Interviewer: A methionine near the end of the chain faces the nanobody in this site on the DUF493 domain-containing protein from Fibrobacter sp. Here are the sequences, each numbered consecutively.

Target: MTQQKKAQITYPCNWTYKIIGLNKKSMIDASQAILNHHSYSLKDSNSSKSGKYISLEINLIVQNEEQRNNIYKEFVQHESIKMVI

Starting nanobody: QVQLQESGGGLVQAGGSLRLSCAASGRTSGIIQFGWFRQAPGKEREFVAAINRNRDITYDADSVKGRFAISRDNAKNTVYLQMNSLKPEDTAVYYCAALTPSTYGFGGDDEAYWGQGTQVTVSS

Modelled complex:
């Protein structure tokens, strides 16, 4: 059977979450709440002329797969975050 | 198990248009998000556009904003990418992807479902 090949990621590593939402301040607040004990950078990657949605890139060093996946899940579950790419 | 099948790629002159389709089959009721990505030779796979199933929210990458539009037909379990004003730098293999509640993004740990890709070649 074709098995989807698992990428080999060496930890710790830099990881970027691209989060999409409707309000920049609430999305920054969400990032602070989710990552309050982590060192991270935040970049406004919204050059959007579509105008409605805001994109932020959150970069941090993740220590293992569990941490990376837990952070993703917390972003997806937060009401200020409409999509995580 | 979700299977994705892309179609609609091909050769087109710069300035032209193509419409890509991605048909989903299998356990499609769990899909919460579709995306289009592309990969040019020697480059990393790049996000193109995404759409949420339940909220009809769309988001396009800056490199294609205003030229590409993602859409979906829920009755057909199909997502589309309308590509207008194509440029040679749009030449790539285009991949459809889908997320379910148990996935952790489109990242490199293979949690998303991916199609096999369709080639788009834009000649100058």
């Amino acid at each position: 059977m074709t098995q989807q090949k698992k990428a080999q990621i060496t930890y710790p590593c830099n990881w970027t979450y691209k989060i999409i939402g409707l309000n920049k301040k609430s999305m920054i607040d969400a990032s602070q709440a989710i990552l309050n004990h982590h060192s991270y950078s935040l970049k406004d990657s919204n050059s959007s002329k579509s105008g409605k949605y805001i994109s932020l890139e959150i970069n941090l060093i993740v220590q293992n797969e569990e941490q990376r996946n837990n952070i993703y899940k917390e972003f997806v579950q937060h009401e200020s975050i409409k999509m995580v790419i | 198990q979700v299977q994705l099948q892309e179609s609609g790629g091909g050769l087109v002159q710069a300035g032209g248009s193509l419409r890509l389709s991605c048909a989903a089959s299998g356990r499609t009721s769990g899909i919460i998000q579709f995306g289009w990505f592309r990969q040019a030779p020697g480059k990393e796979r790049e996000f193109v556009a995404a759409i949420n199933r339940n909220r009809d929210i769309t988001y396009d990458a800056d490199s294609v904003k205003g030229r590409f539009a993602i859409s979906r037909d829920n009755a057909k379990n199909t997502v589309y990418l309308q590509m207008n004003s194509l440029k040679p730098e749009d030449t790539a293999v285009y991949y459809c992807a889908a997320l379910t509640p148990s996935t952790y993004g489109f990242g490199g740990d293979d949690e998303a479902y991916w199609g096999q890709g369709t080639q788009v070649t834009v000649s100058s």

What surrounds that methionine?

Designer: All the structures and binding changes here are a model's predictions, not observations. The target's Met83 lies on a strand with Ile85, covered by the binder's CDR2, Gln33 and Phe47. CDR3 reaches across to the target helix carrying Arg68, Tyr72 and Lys73.

Interviewer: Each trial builds on the best design so far, the baseline. What does tyrosine in place of the binder's Gly107 do?

Designer: It is expected to enhance affinity, and it enters the baseline. This CDR3 glycine only grazes the target's Trp15, whereas tyrosine rests against both Trp15 and Ile85, probably covering nonpolar surface that glycine leaves open. The binder's Gln33 gains a hydrogen bond to the backbone of target Val84, while its Lys65 loses one to Ser47.

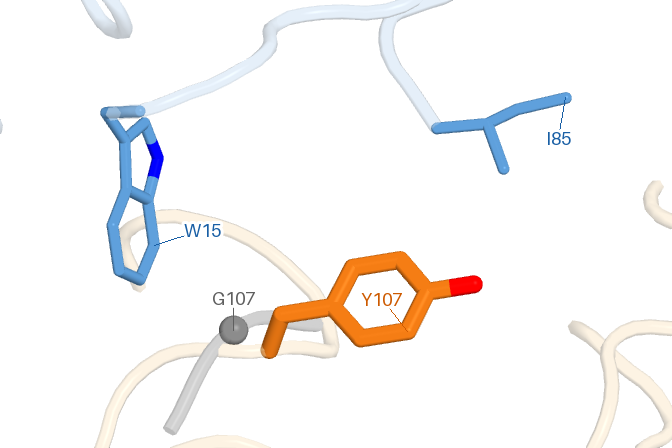
Tyrosine (orange) in place of Gly107 (gray), with the target's Trp15 and Ile85 (blue). Throughout, dashed lines are the polar contacts of just the one model drawn; the discussion ignores those that don't recur across predictions.

Interviewer: And proline in place of Tyr107?

Designer: That is a far poorer predicted binder, with no reliable pose. Proline removes the aromatic ring lying on the target's Trp15 and Ile85, and it may also force the loop out of shape.

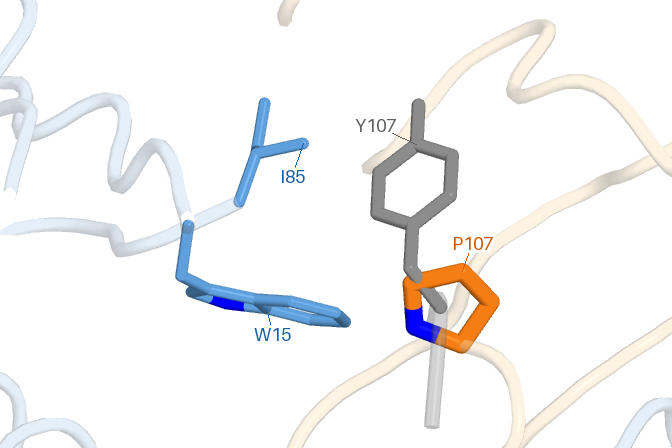
Proline in place of Tyr107, with the target's Trp15 and Ile85.

Interviewer: What about valine in place of Thr58, with tyrosine in place of Thr103?

Designer: The pair is expected to reduce affinity sharply. Both threonines are marginal contacts, Thr58 in CDR2 near the target's Tyr53 and Met83, and Thr103 in CDR3 near its Tyr72. The model cannot place the variant with confidence, and those faint contacts don't explain why.

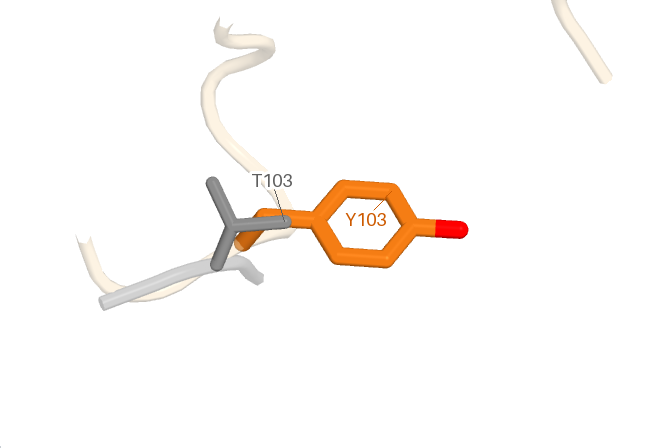
Tyrosine in place of Thr103, with no target residue near enough to draw.

Interviewer: Histidine in place of Asn52, and isoleucine in place of Phe106?

Designer: They make a poorer predicted binder. Histidine in CDR2 still meets the target's Met83, but isoleucine in CDR3 loses phenylalanine's light touch on Ile85. The pose shifts, and the binder's Tyr59 trades its hydrogen bond with target Ser55 for one with Ser45. Either substitution could be responsible.

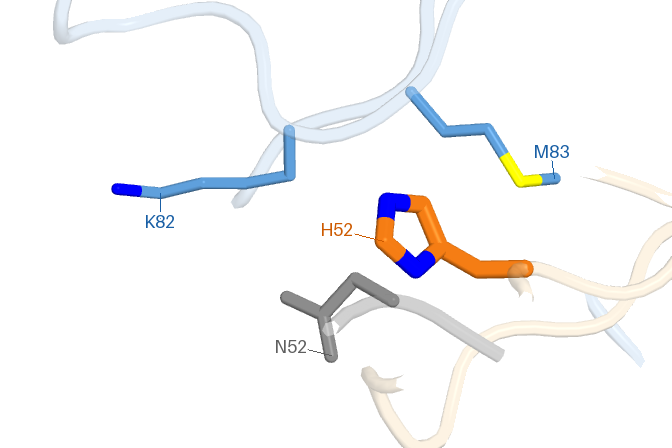
Histidine in place of Asn52, with the target's Lys82 and Met83.

Interviewer: How does tyrosine in place of Ile32 fare?

Designer: Predicted affinity is essentially unchanged, so the baseline stays. Isoleucine at this CDR1 position has no lasting contact, while tyrosine hydrogen-bonds to the target's Tyr72 and leans on Val76. However, the binder's Ala50 comes away from Met83, which may offset the gain.

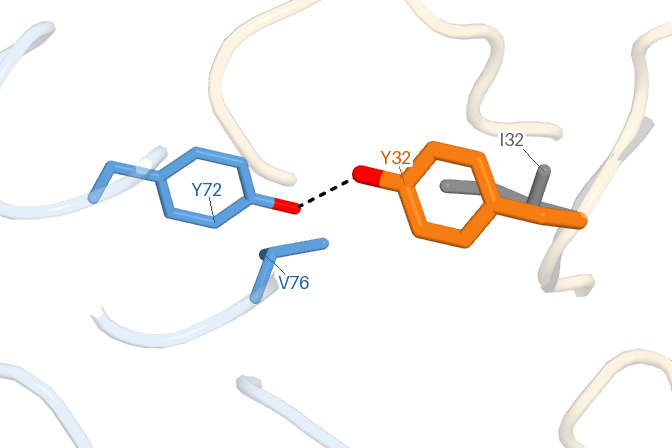
Tyrosine in place of Ile32, with the target's Tyr72 and Val76.

Interviewer: Take glutamate in place of Asp56, with leucine in place of Phe106.

Designer: Expected affinity falls steeply, and no dependable pose emerges. In the baseline, the backbone of Asp56 in CDR2 hydrogen-bonds to the target's Tyr53, and Phe106 brushes Ile85. Both trials that remove Phe106 lose ground, hinting that its ring matters, but neither tests it alone.

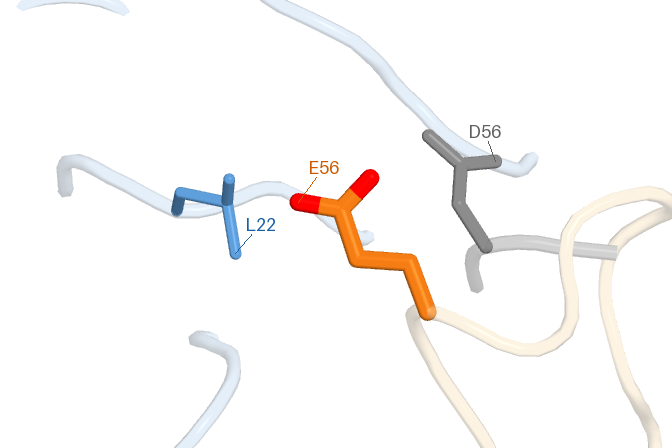
Glutamate in place of Asp56, with the target's Leu22.

Interviewer: What happens with isoleucine in place of Ala50?

Designer: It is expected to reduce affinity. Alanine in CDR2 sits on the target's Met83, and isoleucine reaches Ile85 as well, but the binder's Gln33 loses its hydrogen bond to the Val84 backbone. The extra bulk may keep that strand from settling close.

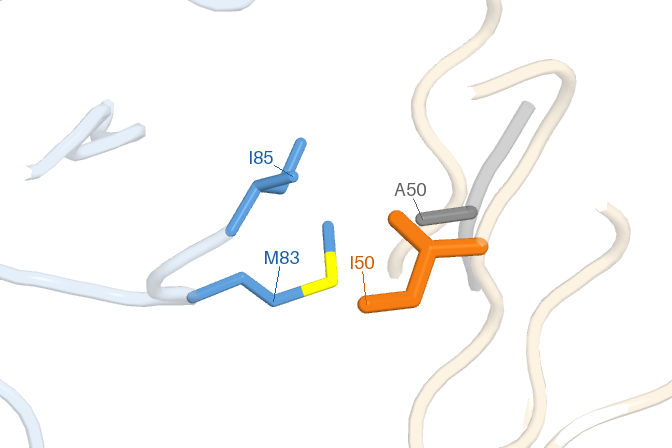
Isoleucine in place of Ala50, with the target's Met83 and Ile85.

Interviewer: Leucine in place of Ile57, and leucine in place of Gly108?

Designer: The result is a poorer predicted binder. Leu57 in CDR2 keeps isoleucine's contacts with the target's Tyr53, Lys82 and Met83. Gly108 in CDR3 only skims target Arg68, whereas Leu108 lies against Ile9 and Trp15. Despite that added packing, the binder's Tyr59 loses its hydrogen bond to Ser55, and the two substitutions' effects cannot be separated.

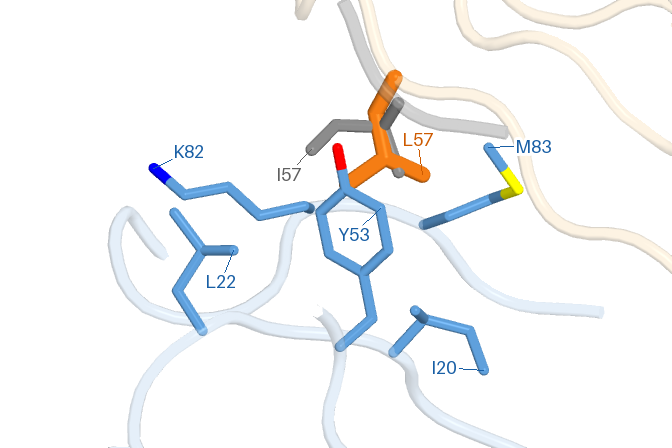
Leucine in place of Ile57, with target residues including Tyr53, Lys82 and Met83.

Interviewer: And isoleucine in place of Gly108, alone?

Designer: That is expected to reduce affinity too. Glycine's faint contact with the target's Arg68 gives way to equally faint ones with Lys5 and Lys6. Across the interface, the binder's Ile57 leaves target Tyr53 and Met83, and Asp56 loses its backbone hydrogen bond. The loop may need glycine's small size or flexibility here.

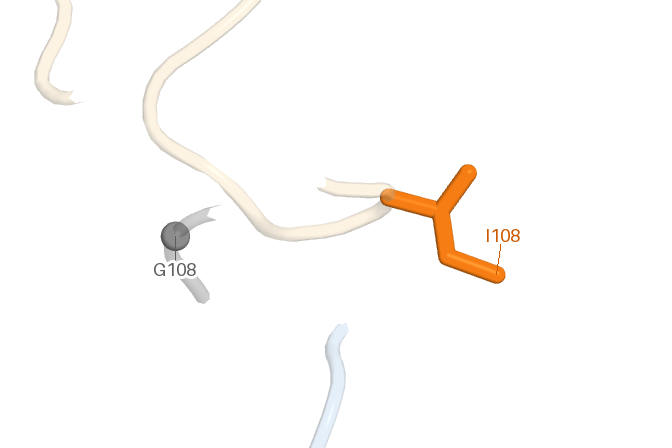
Isoleucine in place of Gly108, with the old binder laid onto the new pose and no target residue near enough to draw.

Interviewer: What of tryptophan in place of Tyr59, plus leucine in place of Tyr104?

Designer: This is a much poorer predicted binder, with no trustworthy pose. Tyr59 in CDR2 covers the target's Ile20, Ser55 and Ile85 and hydrogen-bonds to Ser55. Tyr104 in CDR3 rests on target Asn69 and Tyr72. Tryptophan lacks the hydroxyl and leucine the flat ring, and either loss could matter.

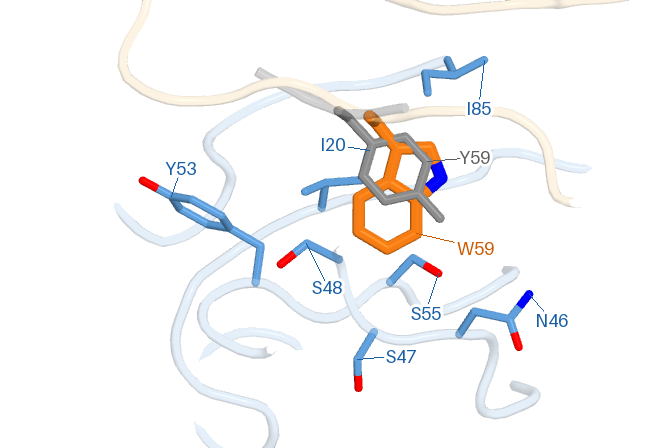
Tryptophan in place of Tyr59, with target residues including Ile20, Ser55 and Ile85.

Interviewer: Threonine in place of Leu99?

Designer: Predicted affinity drops. Leucine in CDR3 just reaches the target's Tyr72, and threonine makes no lasting contact. The binder's Ala50 leaves Met83, and its Tyr59 switches hydrogen-bond partners from Ser55 to Lys18. Such distant changes suggest that leucine helps support the binding surface.

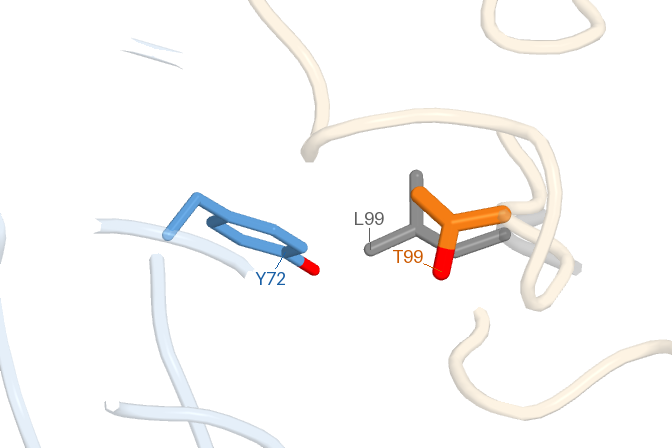
Threonine in place of Leu99, with the target's Tyr72.

Interviewer: How about arginine in place of Tyr104?

Designer: It is expected to reduce affinity greatly, and the pose becomes uncertain. Here the tyrosine is replaced alone, so its fit against the target's Asn69 and Tyr72 looks important. A flat aromatic ring plausibly suits that helix face better than a flexible, charged chain.

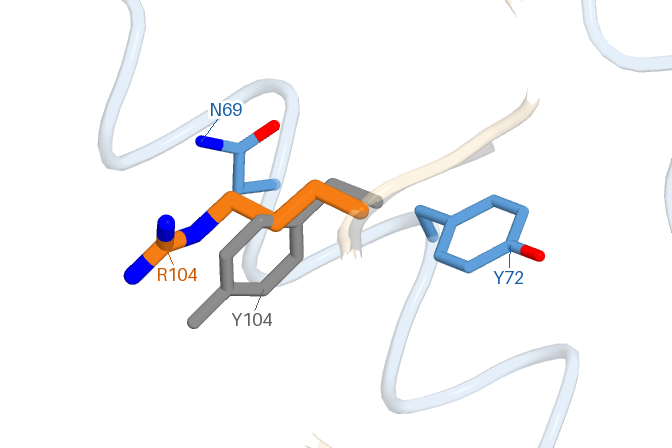
Arginine in place of Tyr104, with the target's Asn69 and Tyr72.

Interviewer: Leucine in place of Ile57, now with valine in place of Asp109?

Designer: Together they give a poorer predicted binder. Leu57 again preserves isoleucine's contacts. Asp109 in CDR3 forms a salt bridge with the target's Arg68, although it also sits near the like-charged Glu65. Valine gives up both and meets target Lys5 and Ala7. The lost bridge is a plausible cost, but leucine may contribute.

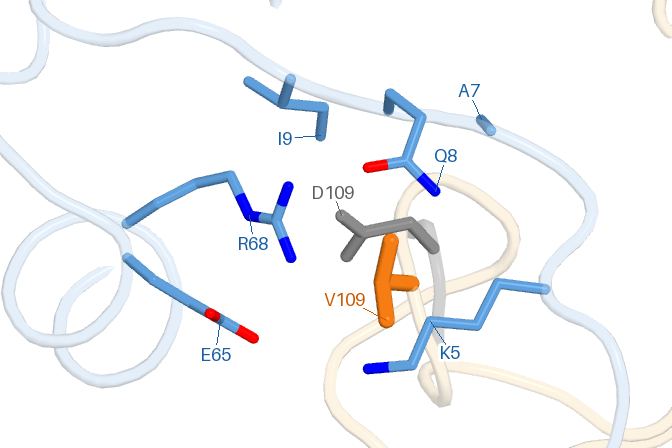
Valine in place of Asp109, with target residues including Lys5, Ala7, Glu65 and Arg68.

Interviewer: And phenylalanine in place of Asp109, by itself?

Designer: Affinity is expected to decline. The salt bridge to the target's Arg68 goes, and the ring hardly reaches Ala7. The binder's Asp110 gains a bridge to Lys6, but its Ala50 and Asn52 leave Met83, and Tyr104 leaves Tyr72. This charged patch seems to suit aspartate better than a nonpolar group.

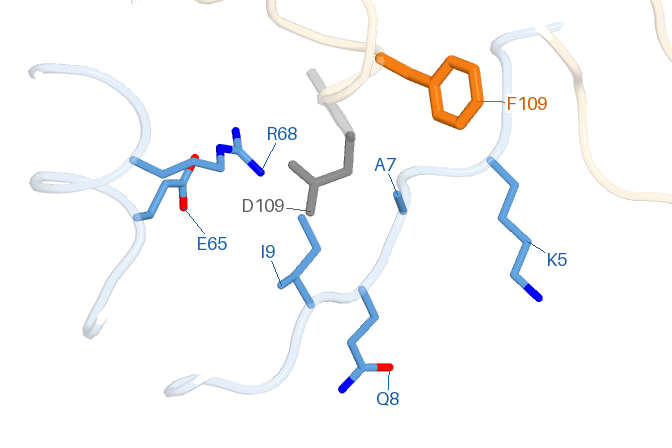
Phenylalanine in place of Asp109, with target residues including Ala7, Glu65 and Arg68.

Interviewer: What does leucine in place of Asn52 do?

Designer: It gives a better predicted binder and joins the baseline. Both side chains lie on the target's Met83, but nonpolar leucine is probably a better match for methionine than a polar amide is. The gain comes even though the binder's Ile57 leaves Met83, Asp56 loses its backbone hydrogen bond, and Arg55 approaches the target's like-charged Lys82.

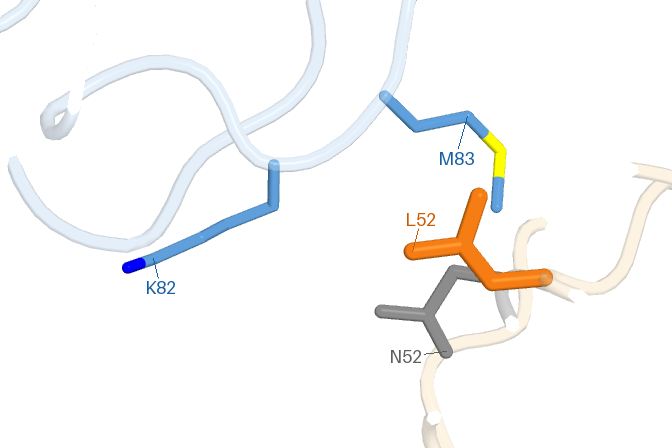
Leucine in place of Asn52, with the target's Lys82 and Met83.

Interviewer: Valine in place of Leu52, with tyrosine in place of Asp109?

Designer: That combination is expected to reduce affinity. The shorter valine only grazes the target's Lys82 and Met83. Asp109 rests on target Lys6 in this baseline, and tyrosine adds Ala7 but removes the negative charge. Either substitution could account for the decline.

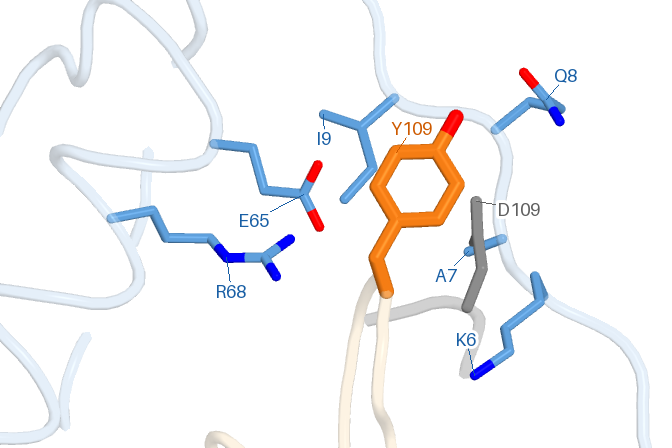
Tyrosine in place of Asp109, with the old binder laid onto the new pose and target residues including Lys6 and Ala7.

Interviewer: Serine in place of Asp110?

Designer: Predicted binding is about level, and the baseline stands. This CDR3 position swaps a glancing contact with the target's Lys6 for one with Ala7, so its side chain appears to contribute little.

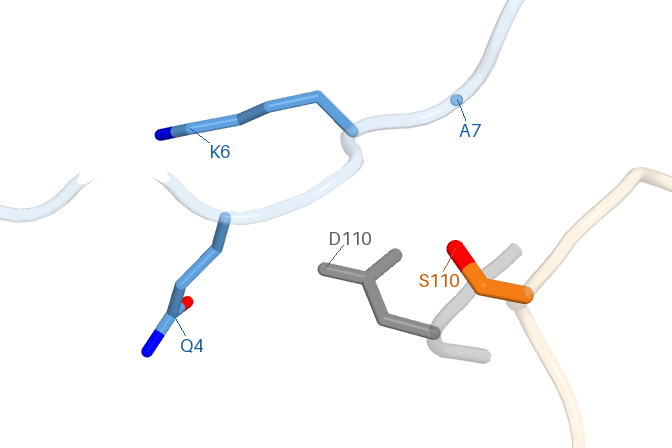
Serine in place of Asp110, with the target's Gln4, Lys6 and Ala7.

Interviewer: And serine in place of Thr103, together with serine in place of Asp110?

Designer: The pair is expected to enhance affinity, and both are kept. Thr103 only brushes the target's Tyr72, while Ser103 hydrogen-bonds through its backbone to Lys73. Ser110 has no lasting contact, and the binder's Tyr107 regains its packing on Trp15. Since Ser110 alone changes little, Ser103 probably drives the gain, perhaps by letting the loop sit closer, though it may need its partner.

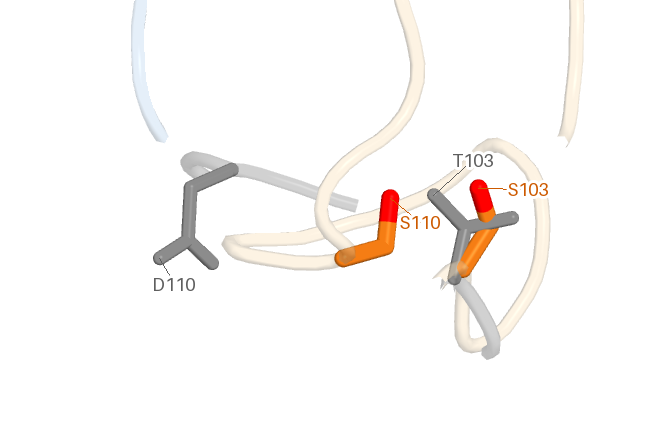
Serine in place of both Thr103 and Asp110, with the old binder laid onto the new pose and no target residue near enough to draw.

Interviewer: Which design is best overall?

Designer: That one, carrying Leu52, Ser103, Tyr107 and Ser110. It is a far better predicted binder than the starting nanobody, and its interface is modelled with confidence.

Final nanobody: QVQLQESGGGLVQAGGSLRLSCAASGRTSGIIQFGWFRQAPGKEREFVAAILRNRDITYDADSVKGRFAISRDNAKNTVYLQMNSLKPEDTAVYYCAALTPSSYGFYGDSEAYWGQGTQVTVSS

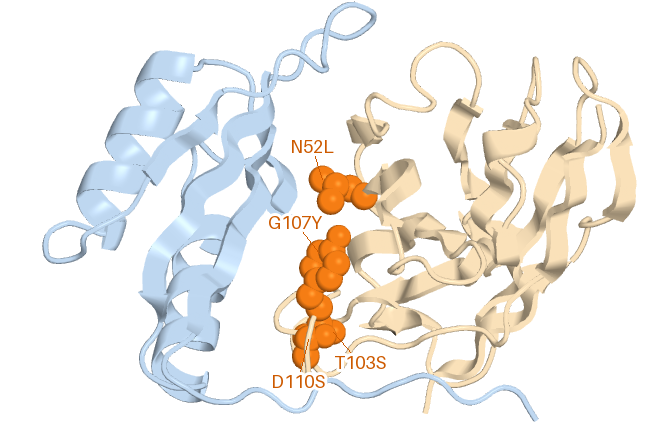
The final complex, with the target pale blue, the binder pale orange and the side chains that differ from the start as orange spheres.

Interviewer: So what does this target want from a binder?

Designer: The predictions favor nonpolar cover for the target's Met83, Ile85 and Trp15, supplied by the binder's Leu52, a small Ala50, and aromatic rings at 47, 106 and 107. Binder Gln33 and Tyr59 add hydrogen bonds to the target's Val84 backbone and Ser55. Along the target helix, the model prefers tyrosine at binder position 104, with the backbones of Pro101, Ser103 and Gly105 bonding to Lys73 and Tyr72.

The predictions also favor keeping the binder's Leu99, Gly108 and Asp109, while position 110 appears tolerant. They argue against proline at 107, arginine at 104, added bulk at 50 or 108, and nonpolar replacements at 109. New contacts alone do not ensure a predicted gain, especially when existing ones give way.